# Side-chain replacements in a nanobody designed against LpqV

The target was the putative lipoprotein LpqV from Mycobacterium bovis.

Target sequence: CSRGGSSKAGRSSSVAGTLPAGVVGVSPAGVTTRVDAPAESTEEEYYQACHAARLWMDAQPGSGESLIEPYLAVVQASPSGVAGSWHIRWAALTPARQAAVIVAARAAANAECG

Starting nanobody, numbered sequentially along the chain: EVQLVESGGGLVKPGGSLRLSCAASGFTFSDSIMFWFRQAPGKEREFVSAIDKDGNTWYADSVKGRFTISRDNAKNSLYLQMNSLRAEDTAVYYCVTNQGLRGRSNFYWGQGTLVTVSS

Structure prediction before any mutation:
Amino acid sequence: CSRGGSSKAGRSSSVAGTLPAGVVGVSPAGVTTRVDAPAESTEEEYYQACHAARLWMDAQPGSGESLIEPYLAVVQASPSGVAGSWHIRWAALTPARQAAVIVAARAAANAECG
Amino acid sequence: EVQLVESGGGLVKPGGSLRLSCAASGFTFSDSIMFWFRQAPGKEREFVSAIDKDGNTWYADSVKGRFTISRDNAKNSLYLQMNSLRAEDTAVYYCVTNQGLRGRSNFYWGQGTLVTVSS
């Protein structure tokens, strides 16, 4: 995992740093798509989250950004977590780790896991 | 108050078929993403299928080609057609939806309906 994991996580933190305080993005279907915290994970955690998302997305019809929301919905609905959330249920993740799952999902949708 | 009531579970032989229904109320069904999850004895709950407001569908690898999710917005109902059933499909099946409020999302679960696949 040379470029995508570590670099992208850092760049995503920069983007998140421009959000208004207290902003949490929620889709019309009620899925959290943005969290008001800089993304935080180790390089290995990012790699695992991104590739788990990629595997799920590869198994689905459709492609690209259209798969981000449904993937995040599955992660957030799963009461014991999924591989892409390190087997930690969504509500038990810190906001920074929730942000990291979202960043990894966006990277996976763009085939940028590295 | 969100209510999700599953029905249609029962005993079926391997290779058989069963159709689950979920009656939904207390939210705008036509704008929602809907899911089926299941929990086999002694195992964690797992994703089975999803359908969004536009009719796009998603399936776990273990059920692709055998299960079909559908919705009827006029009846506020979600369905799961299960064909070619196998013993490993034995589980309690849950209807699930997500609703967002004040920037937070909440997942609501029905009571479940038991499907037993056994000869």

All structures and binding outcomes were computed, and none was tested by experiment.

(1) The first trial made the replacement R104V in the binder's CDR3. The starting design could not be placed reliably on the target, so R104 had no assignable partners. Predicted affinity was about the same, and the start remained the running best. The variant's placement was also uncertain, leaving no contacts to interpret.

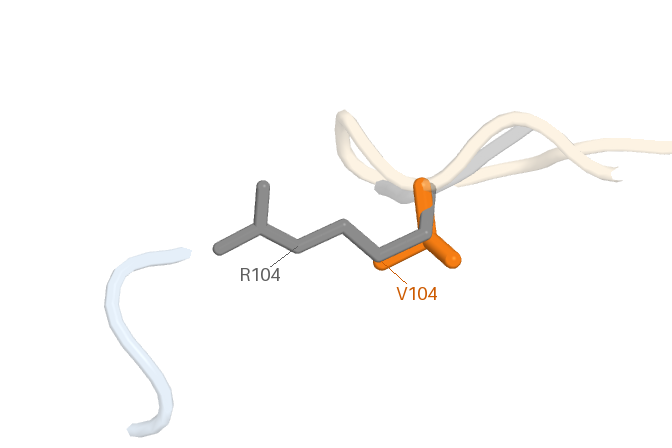
R104V, with the old binder laid onto the new pose, the old side chain in gray and the new in orange; target residues, blue in other close-ups, are too distant to be drawn. These views use one predicted model apiece and draw its polar contacts as dashes; a bond that most other predictions lack is treated as absent in the text.

(2) N98T/S105P altered two other CDR3 residues whose partners were likewise unknown. Relative to the running best, the pair was predicted to bind about equally well, and it was set aside. Introducing a branched hydroxyl side chain and a rigid proline still produced no dependable binding mode.

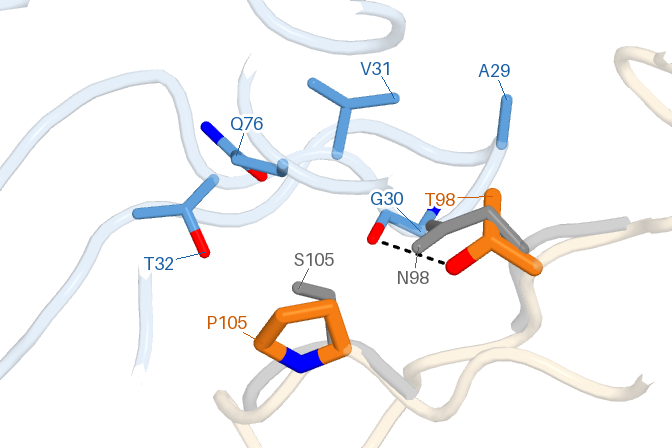
N98T/S105P, with target residues A29, G30, V31, T32 and Q76.

(3) W58Y exchanged one aromatic residue for another in CDR2, again with no reliable contacts for the original. The computed effect on binding was strongly favorable, and the variant became the running best. A well-defined pose emerged, with Y58 lying against target W56, Q60, L67 and P70. The smaller ring probably fitted this largely nonpolar, mostly helical patch more comfortably than the indole had.

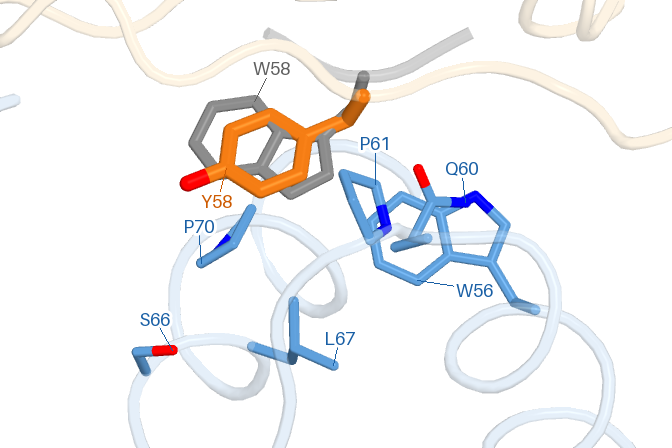
W58Y, with target residues W56, Q60, P61, S66, L67 and P70.

(4) G100V/S105P changed CDR3, where G100 had grazed target loop residues A29 and G30, and S105 had hydrogen-bonded to the G30 backbone. The variant's modelled binding outperformed the running best, and both replacements were carried forward. V100 rested against G30, while P105 gave up the hydrogen bond and only brushed target G30 and T32. Added packing or a stiffer loop may have outweighed that loss, but neither replacement could be credited separately.

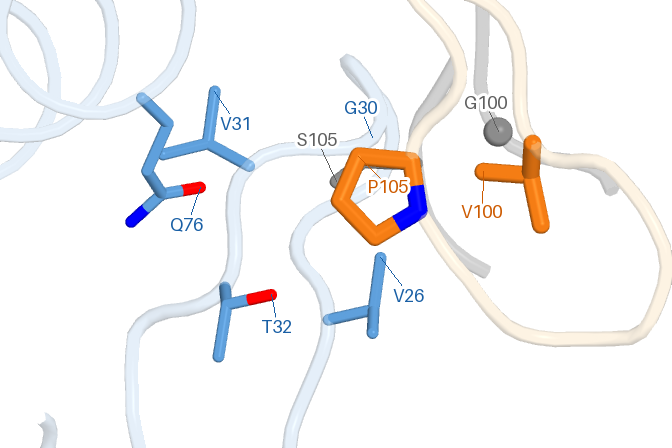
G100V/S105P, with target residues V26, G30, V31, T32 and Q76.

(5) V100Q put a longer, polar side chain in place of the CDR3 valine that lay against target G30. Binding was expected to be weaker than that of the running best, so valine stayed. Q100 contacted V26, on a target strand, instead of G30. This suggested that a compact nonpolar group suited the spot better than a flexible amide, which is costly to bury without a hydrogen-bond partner.

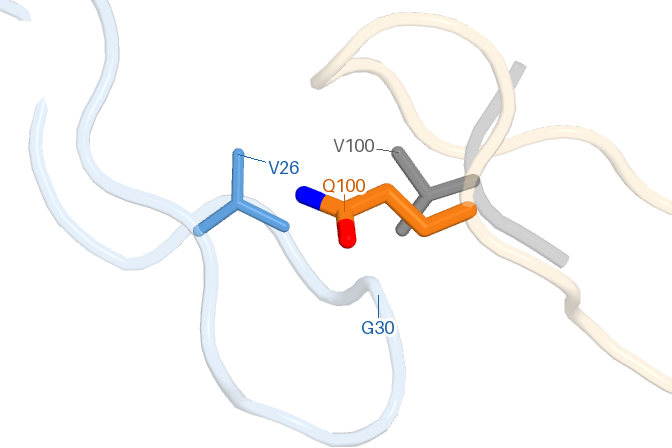
V100Q, with target residues V26 and G30.

(6) R104F replaced a charged CDR3 residue, in marginal contact with target A21, with an aromatic one. Predicted affinity worsened, and arginine was retained. F104 found no consistent partner, although binder I33 gained contact with target A29. These small differences did not explain the decline.

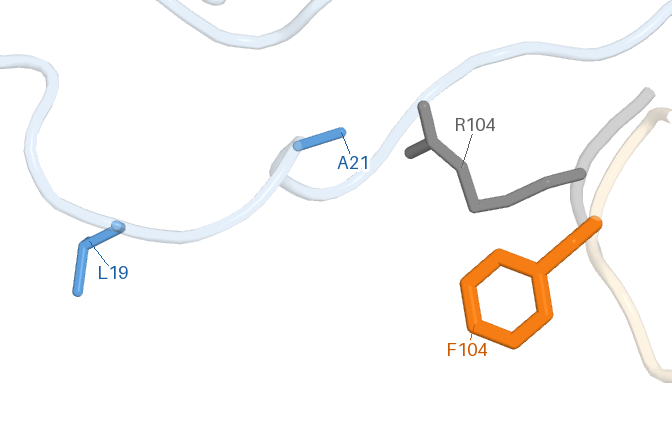
R104F, with target residues L19 and A21.

(7) Y58W returned tryptophan to CDR2, where the tyrosine of the running best lay against target W56, Q60 and P70. Relative to that design, the variant was predicted to bind far worse, and it was discarded. W58 touched the same three residues, but binder F35 lost its packing against target V74. Meanwhile, binder D31 reached target S2, and the V100 backbone hydrogen-bonded to target R3. The bulkier ring may have disturbed the seating of the surrounding surface, consistent with the preference for tyrosine in trial 3.

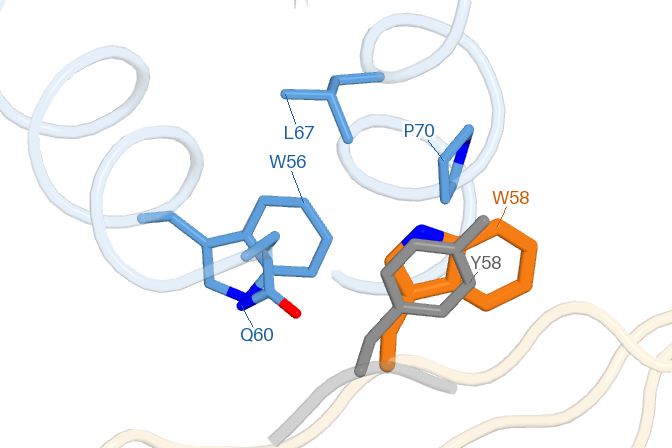
Y58W, with target residues W56, Q60, L67 and P70.

(8) V100I added one carbon to the CDR3 side chain resting on target G30. The computed effect on binding was negligible, and the running best was unchanged. I100 kept that contact, and binder P105 also settled against G30. Both valine and isoleucine are nonpolar and β-branched, which probably made them interchangeable here.

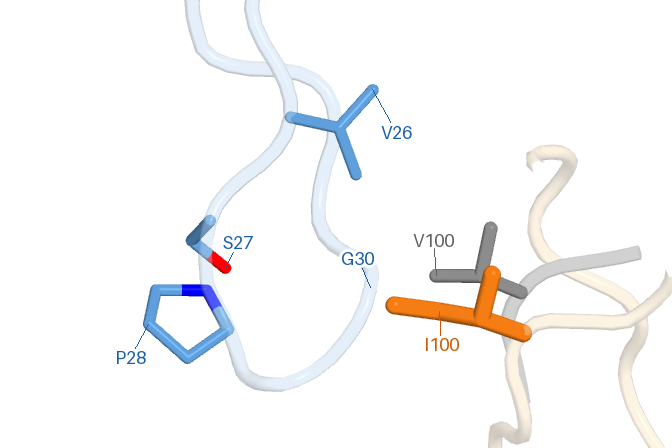
V100I, with target residues V26, S27, P28 and G30.

(9) P105T replaced the CDR3 proline that only skimmed target G30 and T32. The variant surpassed the running best in modelled binding and took its place. T105 hydrogen-bonded to the G30 backbone, as serine had earlier. The pose shifted, and binder N98 lost both its hydrogen bond and its packing with G30. Unlike proline, threonine can donate hydrogen bonds, a plausible advantage beside an exposed backbone, though the repositioning may also have contributed.

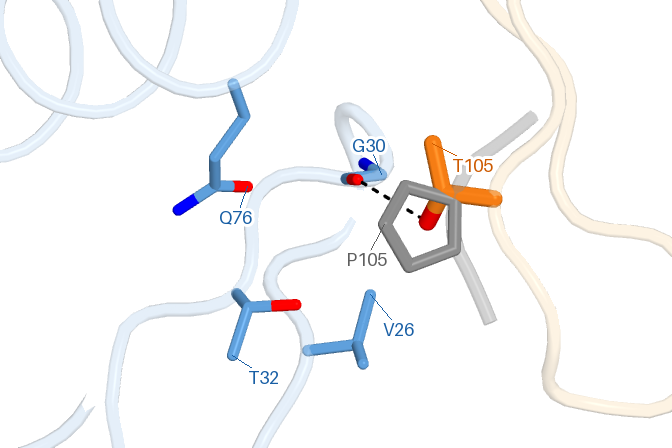
P105T, with target residues V26, G30, T32 and Q76.

(10) V100S/G103L altered two CDR3 positions: V100 by then touched target V26 and G30 only lightly, and G103 had no regular partner. Binding was expected to be weaker than that of the running best, and neither replacement was kept. In a shifted pose, S100 lay against G30 and L103 against V26. Binder I33 met target A29, and binder N98 and T105 gained hydrogen bonds to the target's G30 backbone and T32, respectively, but framework E44 lost its bond to target S80. That loss, or the removal of valine, may have outweighed the gains; the two replacements were not tested separately.

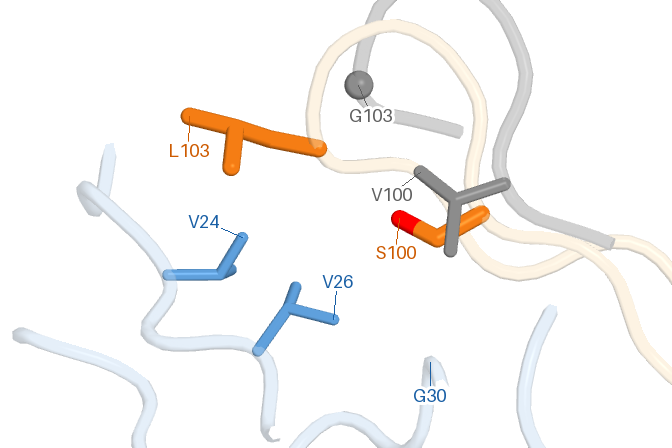
V100S/G103L, with target residues V24, V26 and G30.

(11) Y58D substituted a short acidic side chain for the CDR2 ring that covered target W56, Q60, L67 and P70. Predicted affinity fell sharply, and tyrosine was retained. The binder could no longer be placed with confidence. Aspartate presumably removed the aromatic packing and offered a charge poorly suited to this mostly hydrophobic patch.

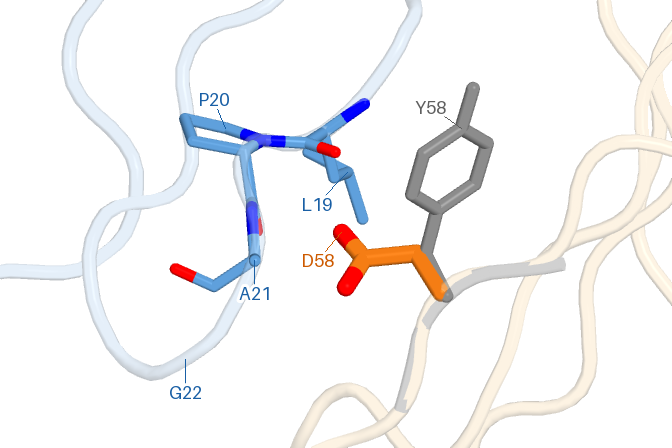
Y58D, with the old binder laid onto the new pose and target residues L19, P20, A21 and G22 drawn.

(12) T57E/R104F changed T57 in CDR2, which grazed target Q60 and P61, and R104 in CDR3, which by then had no persistent contact. Relative to the running best, the pair was predicted to bind about the same, and it was not adopted. E57 brushed the same residues and F104 remained unengaged, while a shift in pose restored the hydrogen bond from binder N98 to the target G30 backbone. Either E57 or the T105 background might explain why R104F was tolerated here but not in trial 6.

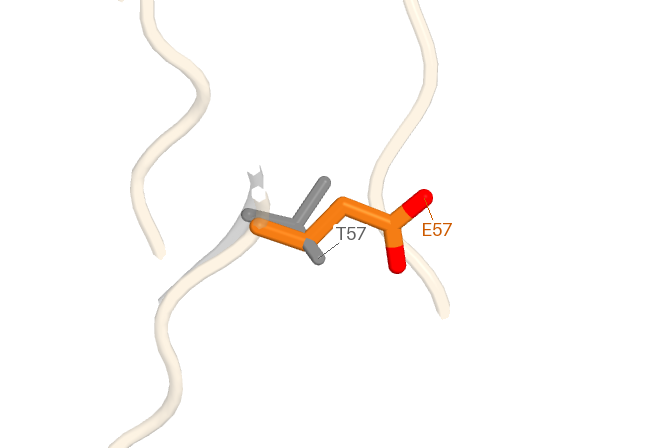
T57E, with no target residue near enough to be drawn.

(13) G103M placed a long, flexible side chain at a CDR3 position lacking any stable target contact. The computed effect on binding was essentially neutral, so glycine stayed. M103 only skimmed target A21 and G22. As the pose moved, binder I33 met target A29, binder F37 met target P79, and binder N98 hydrogen-bonded to the target G30 backbone, whereas binder D61 left target A59. These changes may have roughly cancelled.

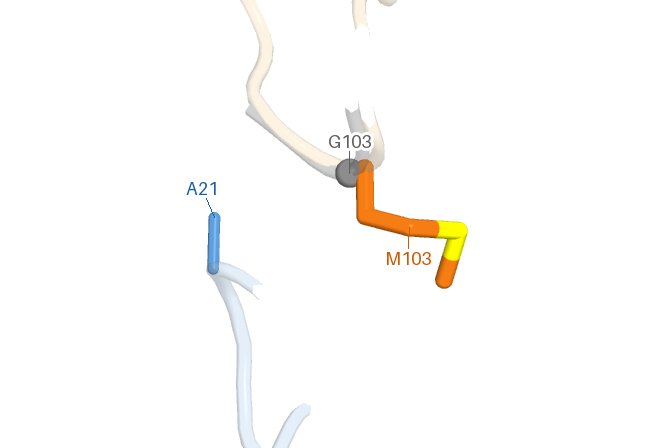
G103M, with target residue A21.

(14) T57L/G103F introduced hydrophobic residues at T57 in CDR2, which lightly touched target Q60 and P61, and at the unengaged G103 in CDR3. The variant's modelled binding fell far short of the running best, and it was rejected. L57 kept the same marginal contacts, while F103 lay against target S2, G4, G5 and S6, and the binder R102 backbone hydrogen-bonded to S2. The pose shifted, with I33, N98 and D61 changing contacts as in trial 13. The polar, probably flexible N-terminus may have been a poor partner for phenylalanine, although a cost from L57 could not be excluded.

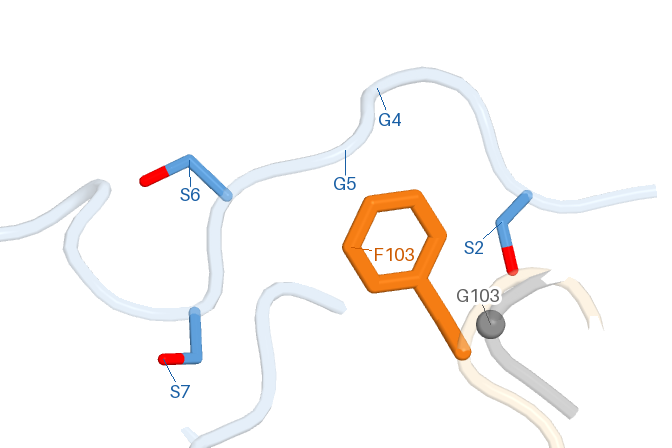
G103F, with target residues S2, G4, G5, S6 and S7.

The best design overall was that of trial 9, which differed from the start by W58Y/G100V/S105T and was predicted to bind far better.

Final sequence: EVQLVESGGGLVKPGGSLRLSCAASGFTFSDSIMFWFRQAPGKEREFVSAIDKDGNTYYADSVKGRFTISRDNAKNSLYLQMNSLRAEDTAVYYCVTNQVLRGRTNFYWGQGTLVTVSS

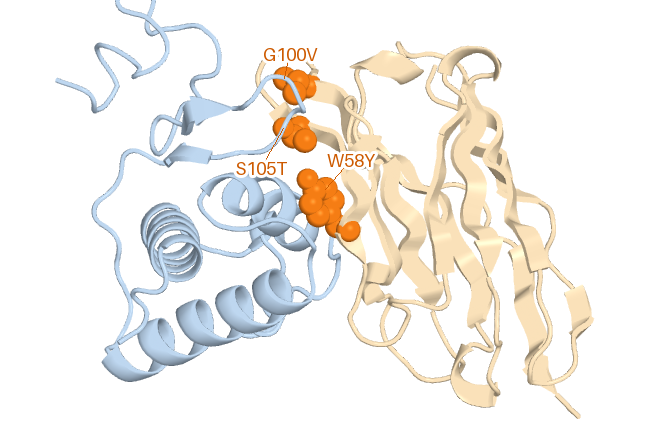
The whole final complex, with the target in pale blue, the binder in pale orange and the side chains that differ from the start as orange spheres.

Taken together, the predictions favored a broad aromatic face against the target's helical surface. Binder position 58 was the most clearly sensitive: tyrosine, lying on target W56, Q60, L67 and P70, far outranked both tryptophan and aspartate. In the same face, binder F35, F37, F47 and F107 collectively covered target W56, A73, V74 and Q76 to S78, while binder R45 and W109 met target P79. Hydrogen bonds joined binder E44 to target S80, the binder Y59 backbone to target Q60, and binder K64 to the backbone of target A59, a residue that binder D61 also touched. These supporting positions were never varied, so their preferences remained untested.

At the target's A29–G30 loop, the predictions favored a branched nonpolar residue, valine or isoleucine, at binder position 100, and threonine over proline at 105, with T105 and N98 hydrogen-bonding to the loop backbone. They gave no reason to add hydrophobic bulk at 57, 103 or 104, and extra contacts with the target's N-terminus appeared only in much poorer variants. The choices they most clearly disfavored were a long polar side chain at 100 and, above all, a larger ring or an acidic residue at 58.